The target is the anti-sigma F factor antagonist from Negativicutes.

Target sequence: MNIATFLKRGVLIVRVKGELDMHVADEFRQIVDKALLSSGVKHILFNLEAVNFIDSSGLGVILGRYKKVNATGGKVLVVHIQPQVAQIFELSGLLKIIKLYNSEAEALECL

Starting nanobody, numbered sequentially rather than by an antibody scheme: QVQLVESGGGLVQPGRSLRLSCAASGYTGRILLMAWYRQAPGKQRELVASIFEDGLTNYADSVKGRFTISRDNGKNTVYLQMNSLKPEDTAVYYCNVNIRSYWGQGTQVTVSS

Structure prediction before any mutation:
């Protein structure tokens, strides 16, 4: 698993590569939380283009970040998800609260 | 060996209520997500409601405000309180944990006058 974080237009962009599962969930959470704290921004954009697998542990981290930023008026945006990952998002119910976009540019325009 | 046992279905008139329950036995890992799905004849199985370990819930638009999902983490059991039932709620209801490929037998809910 490889994670890159950076800021653009006041949004924390998180690009993830590999599998988001129980083995990496804690590390993933810690990296995102540290970046949020250090930047002070309200919104997170997850780019999951290079994520080929996610399980309930990975979903739990994304959901936890949604709840954290939503409490202060921020949003979680998700872009570039692969079909098999999209199916997992759908079956969990996360698509009811997290909107998917086709690109980072598209997601940023909707803020 | 994981077993999912759904119960509480039945035949009821429109406007009435049912409470479904599902126990997940034999599961040794952490159950982060429990959910109810339903499948009507000739249709695909669809999500009805989901509940995460921390209590966050999600609902299909068609049941929002009428159905309430809850869970008892100590018993690995998920519930679905179904109020104001409509004929379109008729389906076999299934539970699942952590979006596993294993399904139980389900419990039939039939709403007709």

All structures and effects of sequence changes described here are computed predictions, not measurements.

## Variant 1: L32Y

Binder L32, in CDR1, only grazes S56 and S57 on a target helix, and L32Y replaces it with tyrosine. Set against the starting design, the variant is about equal in predicted binding, so the replacement is not kept.

The larger ring rests against both serines, and binder N98 gains a hydrogen bond to target S56. These added contacts apparently count for little in this setting.

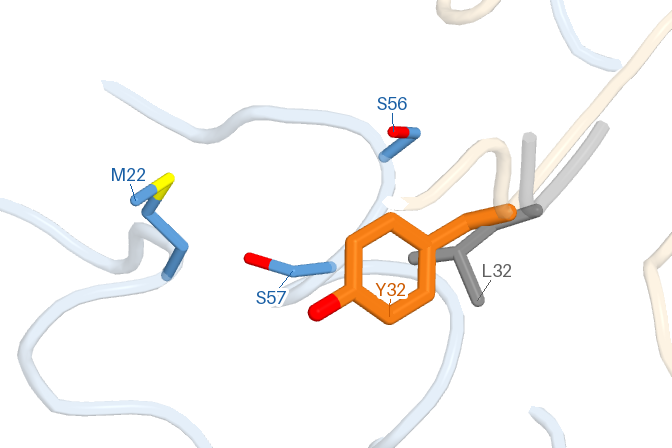
L32Y near target M22, S56 and S57, with the old side chain in gray, the new one in orange and target residues in blue. Each close-up shows one of several predicted models, with close polar atoms joined by dashes; only those that persist from model to model count as bonds in the text.

## Variant 2: I99P

Binder I99, in CDR3, lies against target I88, L91 and S92. If I99P is built into the starting design, the target is predicted to find it a looser partner, so I99 stays.

The variant cannot be placed reliably on the target. Proline restricts the backbone and has less reach than isoleucine, so it may both bend the loop and uncover a largely hydrophobic patch.

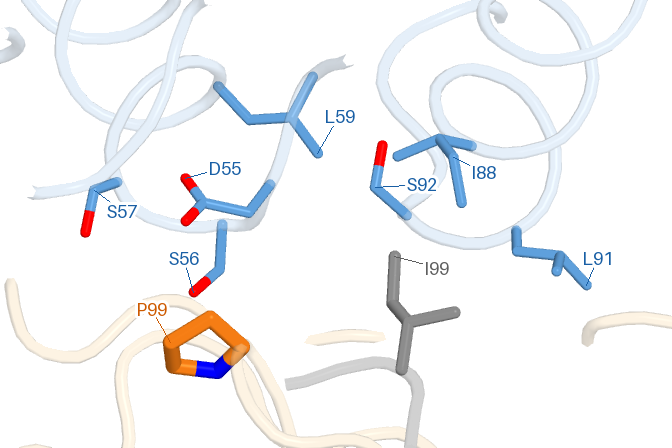
I99P laid onto the earlier design's pose, with target residues including I88, L91 and S92.

## Variant 3: L32G, N58G and Y59M

L32G removes the side chain that grazes target S56 and S57. In CDR2, N58G removes one that rests on target G93, and Y59M replaces one that just reaches target K96. The predicted outcome is a loss of affinity relative to the starting design, which is retained.

No dependable binding arrangement emerges. The glycines may make the binding surface too flexible, though the effects of the three replacements cannot be separated.

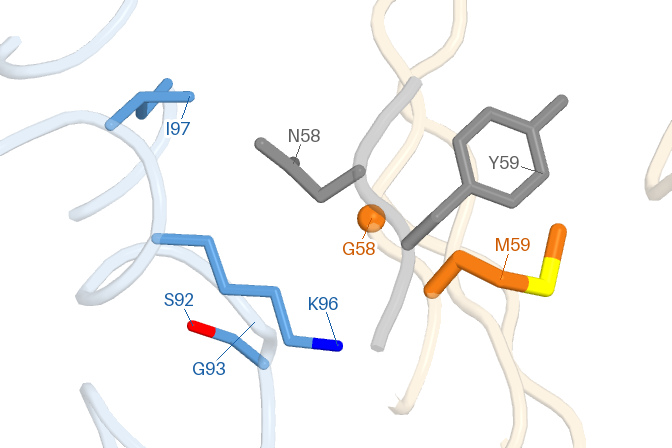
N58G and Y59M beside target S92, G93, K96 and I97.

## Variant 4: L32W, F52Q and N98Q

L32W enlarges the binder residue beside target S56 and S57. F52Q replaces a CDR2 ring lying on target L63 and L94, and N98Q lengthens a CDR3 side chain touching target S56. The variant is dropped, as it is predicted to bind worse than the starting design.

Its position on the target is uncertain. Putting polar glutamine against leucines is a plausible cost, but either of the other replacements could contribute.

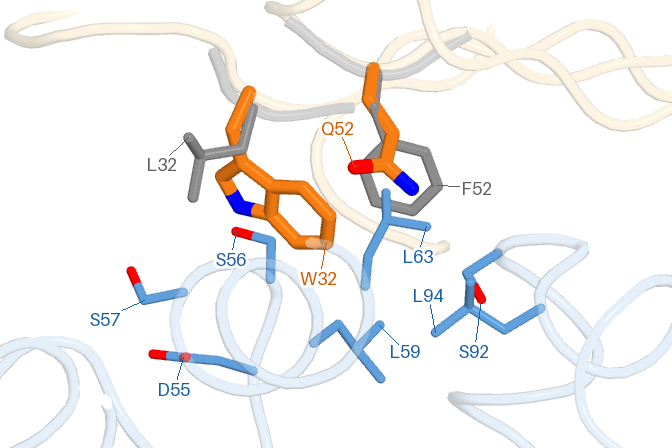
L32W and F52Q laid onto the earlier design's pose, near target S56, S57, L63 and L94.

## Variant 5: S50R, N98Y and I99V

Binder S50, in CDR2, hydrogen-bonds to the backbone of target S92. S50R comes with N98Y, beside target S56, and I99V, which shortens the side chain on target I88, L91 and S92. Predicted binding deteriorates, and the starting design remains the best design so far.

The new contacts cannot be read with confidence. Arginine and tyrosine may crowd sites that held smaller residues, while valine may leave a gap.

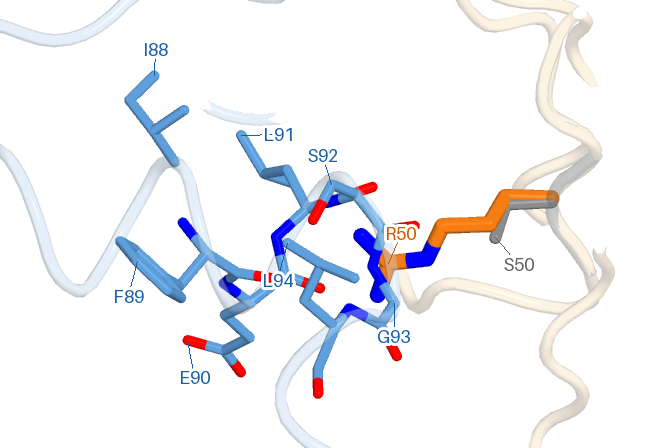
S50R laid onto the earlier design's pose, facing the target stretch from I88 to L94.

## Variant 6: N58A

Binder N58 rests on G93, in a target loop, and N58A trims its side chain to a methyl group. Compared with the starting design, the variant is far superior in predicted binding and becomes the best design so far.

A58 touches both G93 and K96 of the target, while binder F52 loses contact with target L94. A small nonpolar group probably fits this close approach better than an amide, which is costly to bury without hydrogen-bond partners.

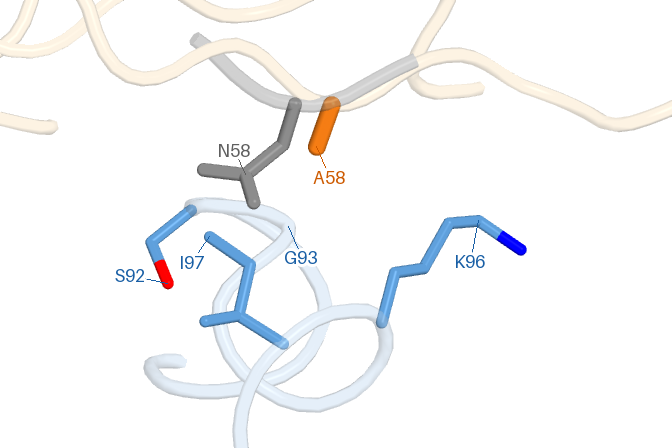
N58A beside target S92, G93, K96 and I97.

## Variant 7: N98R

Binder N98 sits against target S56. If N98R is added to the design carrying A58, the target is expected to find it a much looser partner, so N98 stays.

The modelled complex is no longer well defined. Arginine is long and charged, and may simply not fit where the compact, neutral asparagine meets the serine.

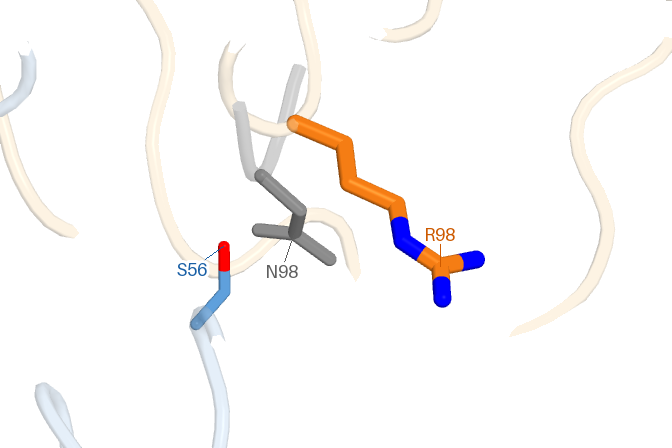
N98R beside target S56.

## Variant 8: L32Y with A58 present

Binder L32 still only brushes target S56 and S57, and L32Y is now tried in the design carrying A58. The predicted outcome is a gain of affinity, and Y32 joins A58 in the best design so far.

Tyrosine again lies against both serines. Binder F52 gains contact with target S92, and binder A58 with target I97. Binder D54 trades its salt bridge with target K67 for a backbone hydrogen bond. Since L32Y made little difference earlier, its value seems to depend on how A58 lets the binder sit.

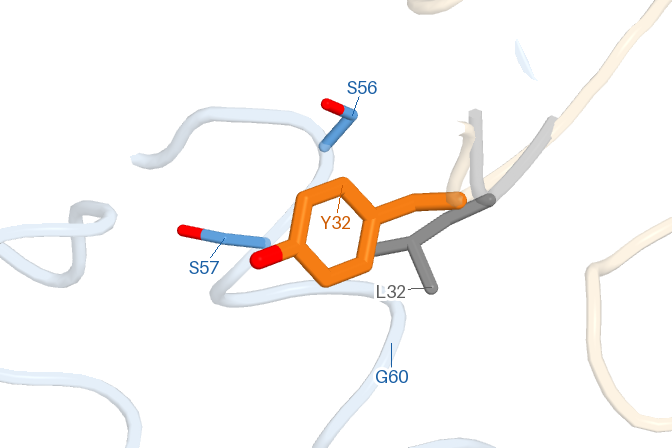
L32Y beside target S56, S57 and G60.

## Variant 9: S50I

S50I replaces the binder serine that hydrogen-bonds to the backbone of target S92. This variant is discarded, with far worse predicted binding than the best design so far.

No trustworthy pose is found. Isoleucine has no hydroxyl to make that bond, and its branched side chain probably needs more room than the target backbone leaves.

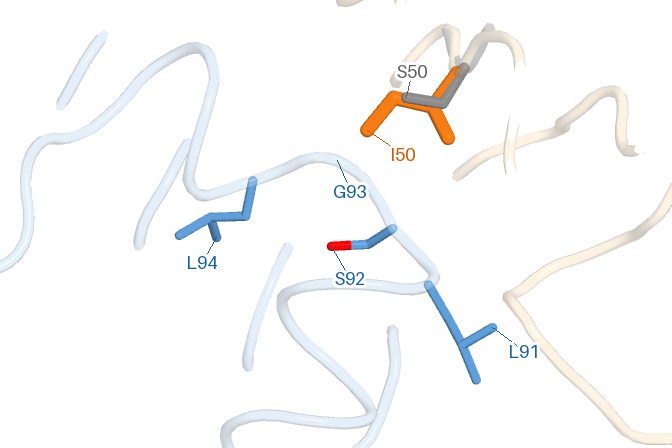
S50I laid onto the earlier design's pose, near target L91, S92, G93 and L94.

## Variant 10: E53D

Binder E53, in CDR2, has no lasting contact with the target, and E53D shortens it while preserving its charge. Predicted binding deteriorates sharply, so the best design so far keeps E53.

D53 makes no lasting contact either, and the contacts do not explain the loss.

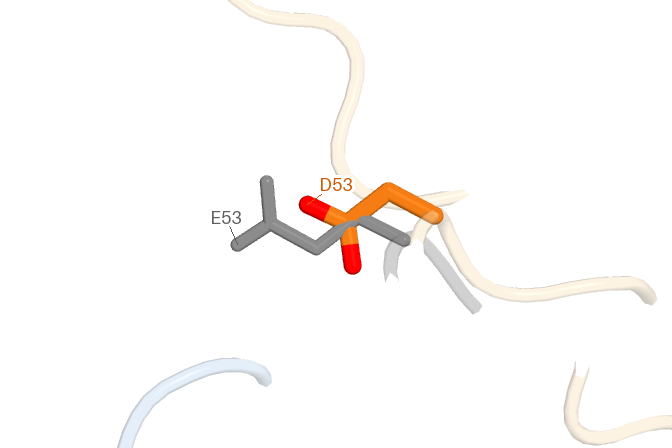
E53D, with no target residue close enough to be drawn.

## Variant 11: S50L

S50L puts leucine where the binder's serine bonds to the backbone of target S92. Set against the best design so far, the variant is far inferior in predicted binding and is not kept.

Its placement is unresolved. Leucine branches farther from the backbone than isoleucine yet fares similarly, suggesting that the trouble is bulk or the missing hydroxyl, wherever the branch lies.

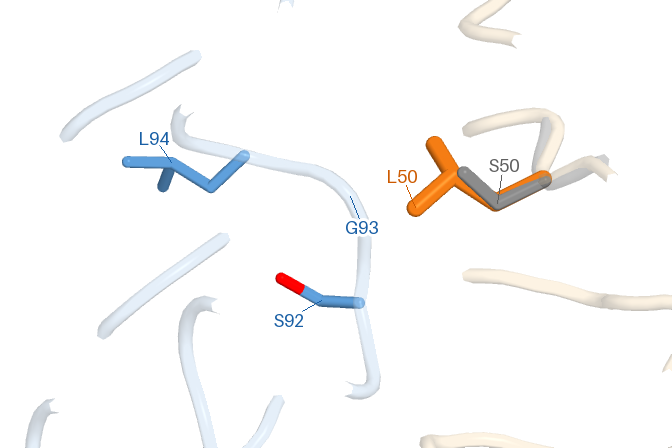
S50L laid onto the earlier design's pose, near target S92, G93 and L94.

## Variant 12: S101K

Binder S101, in CDR3, makes no consistent contact with the target. With S101K, the binder is predicted to be an essentially unchanged partner, and S101 is retained.

The lysine also stays clear of the target, which probably explains why its length and charge are tolerated without benefit.

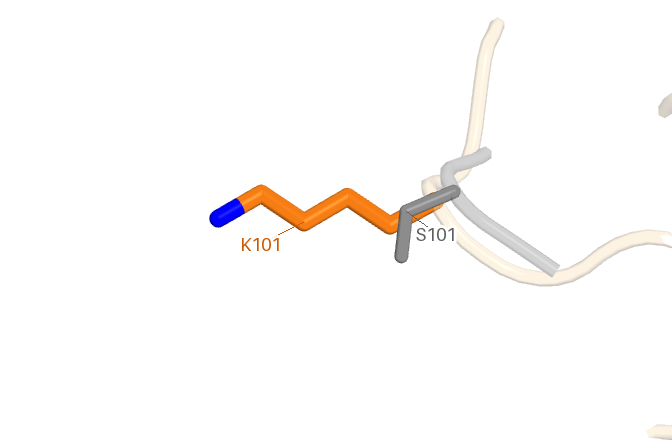
S101K, with no target residue near enough to be shown.

## Variant 13: L33V

Binder L33, in CDR1, leans on target S92, and L33V shortens it. The predicted outcome is little change in affinity, so the best design so far keeps L33.

V33 gives up that contact and only skims target S56. The leucine's contact therefore seems to contribute little, at least when another hydrophobic residue takes its place.

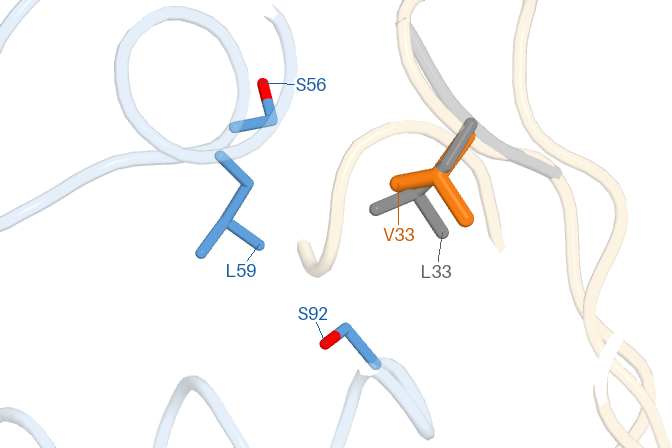
L33V near target S56, L59 and S92.

## Variant 14: F52L, A58N and N98G

F52L replaces the ring now lying against target L63, S92 and I97. A58N restores asparagine where alanine meets target G93, K96 and I97, and N98G removes the side chain on target S56. The variant is dropped, as it is expected to bind far worse than the best design so far.

It has no reliable pose. Undoing N58A is a likely contributor, although lost packing at binder positions 52 and 98 could matter too.

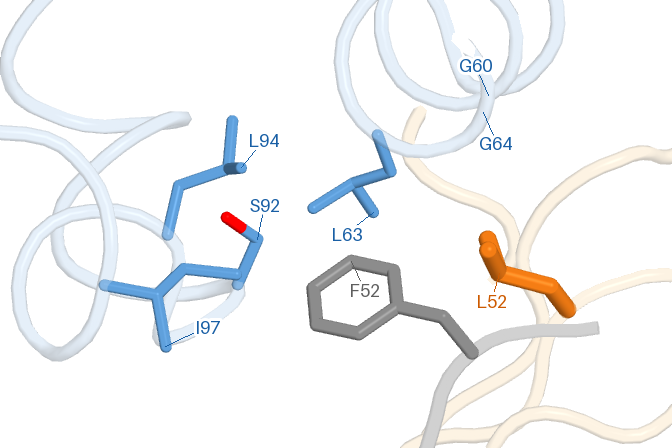
F52L among target residues including L63, S92, L94 and I97.

## Variant 15: S50H

S50H exchanges the binder serine bonded to the backbone of target S92 for histidine. Modelled binding worsens greatly, and S50 stays.

The predicted complex is too uncertain to show contacts. Histidine can form hydrogen bonds, so that ability alone appears insufficient. The site probably also requires serine's small size and short reach.

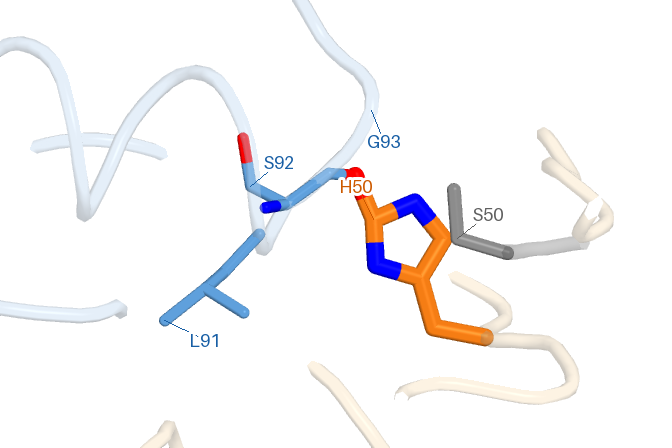
S50H beside target L91, S92 and G93.

## Variant 16: S50D, L56F and A58G

All three replacements fall in CDR2. S50D changes the serine bonded to target S92, L56F enlarges a leucine lying on target L63 and Y66, and A58G removes the methyl against target G93, K96 and I97. Compared with the best design so far, predicted binding is far inferior, and none is carried forward.

No clear binding arrangement remains. A buried charge, a crowded ring and a gap at position 58 are all possible causes, and this variant cannot distinguish them.

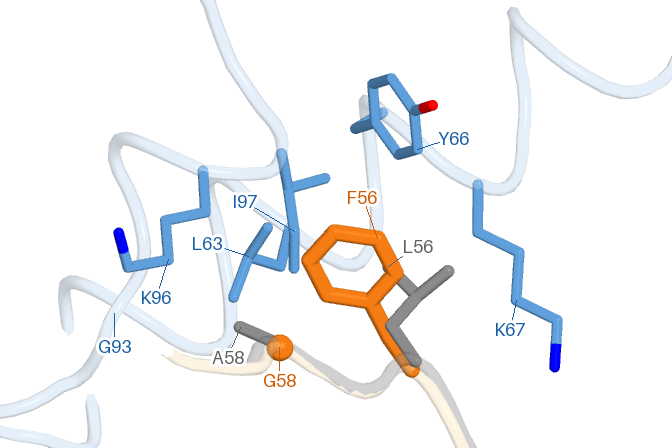
L56F and A58G laid onto the earlier design's pose, near target L63, Y66, G93, K96 and I97.

## Variant 17: Y32R

Binder Y32 lies along target S56 and S57. If Y32R is introduced, the target is expected to find the binder about as tight a partner as before, so Y32 stays.

R32 covers the same serines and adds a hydrogen bond to target S57. Reaching this polar surface may matter more than having an aromatic ring, and the extra bond brings no clear advantage.

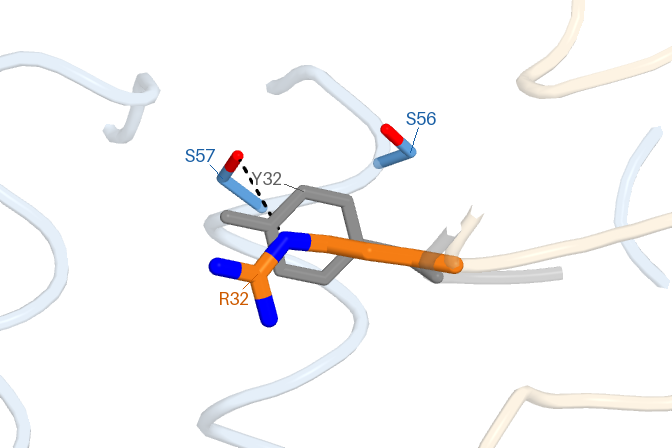
Y32R beside target S56 and S57.

## Variant 18: F52M

Binder F52 presses against target L63, S92 and I97, and F52M replaces its ring with a flexible hydrophobic chain. The predicted outcome is a large loss of affinity, so F52 is retained.

The variant cannot be positioned with confidence. As this replacement comes alone, it suggests that hydrophobicity is not enough here and that the broad, rigid ring matters.

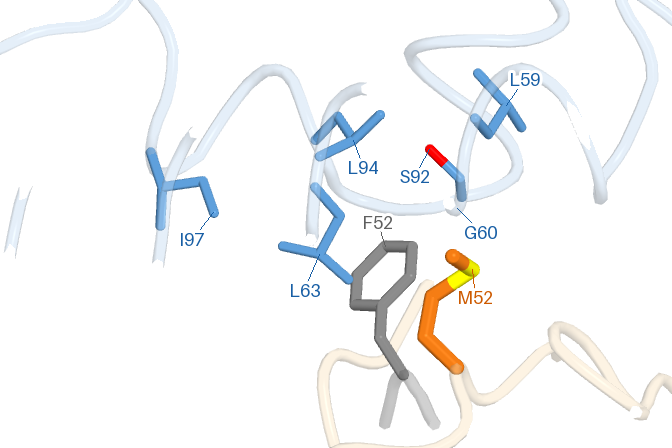
F52M among target residues including L63, S92 and I97.

## Variant 19: E53D, D54S and R100L

Binder D54, in CDR2, touches target K67 and makes a backbone hydrogen bond to it. D54S comes with E53D and, in CDR3, R100L, both at positions without lasting target contact. The variant is a keeper, predicted to bind better than the best design so far.

S54 preserves the backbone bond but loses the packing, D53 just reaches target G60, and L100 makes no stable contact. E53D was strongly unfavorable alone, so its companions seem to alter or outweigh its effect. Removing the neighboring negative charge might relax CDR2, but no single replacement can take the credit.

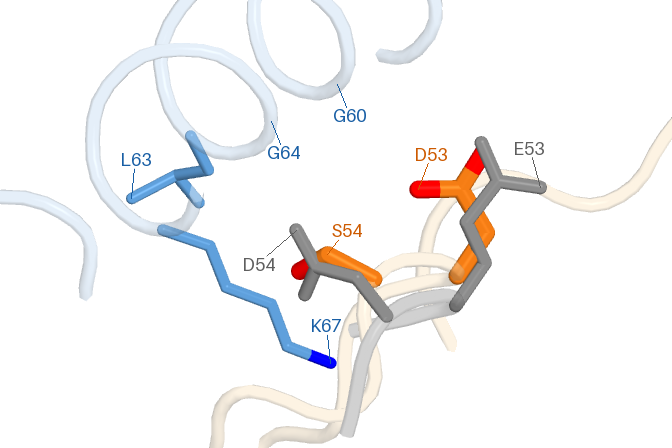
D54S and E53D near target G60, L63, G64 and K67.

## The resulting design

Variant 19 is the best design overall. It carries L32Y, E53D, D54S, N58A and R100L, has a confidently modelled interface, and is predicted to bind far better than the starting nanobody.

Final sequence: QVQLVESGGGLVQPGRSLRLSCAASGYTGRIYLMAWYRQAPGKQRELVASIFDSGLTAYADSVKGRFTISRDNGKNTVYLQMNSLKPEDTAVYYCNVNILSYWGQGTQVTVSS

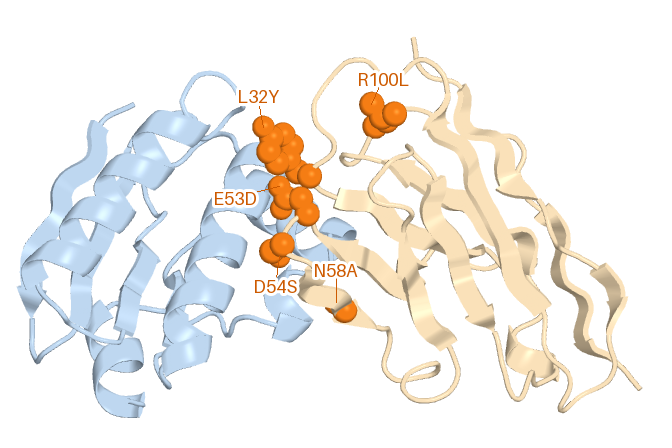
The whole final complex, with the target in pale blue, the binder in pale orange and side chains that differ from the start as orange spheres.

## What this target wants from a binder

The predictions favor a close fit between CDR2 and the target stretch from S92 to I97. Binder position 50 suits serine, hydrogen-bonded to the backbone of target S92, and position 58 suits alanine, tucked against target G93, K96 and I97. Position 52 favors phenylalanine, whose ring spans target L63, S92 and I97.

Around these, binder I99 covers target I88, L91 and S92, and the compact binder N98 bonds to target S56. With A58 present, tyrosine or arginine at binder position 32 serves to reach target S56 and S57. Binder L56 meets target L63 and Y66, and framework Y37 meets target L91, though neither is tested alone. The final design holds target K67 through a backbone hydrogen bond, with no salt bridge.

The predictions argue against larger residues at binder position 50, methionine at 52, asparagine at 58, arginine at 98 and proline at 99. Glycine replacements appear only in unfavorable combinations, and aspartate at 53 is favored only in the company of D54S and R100L.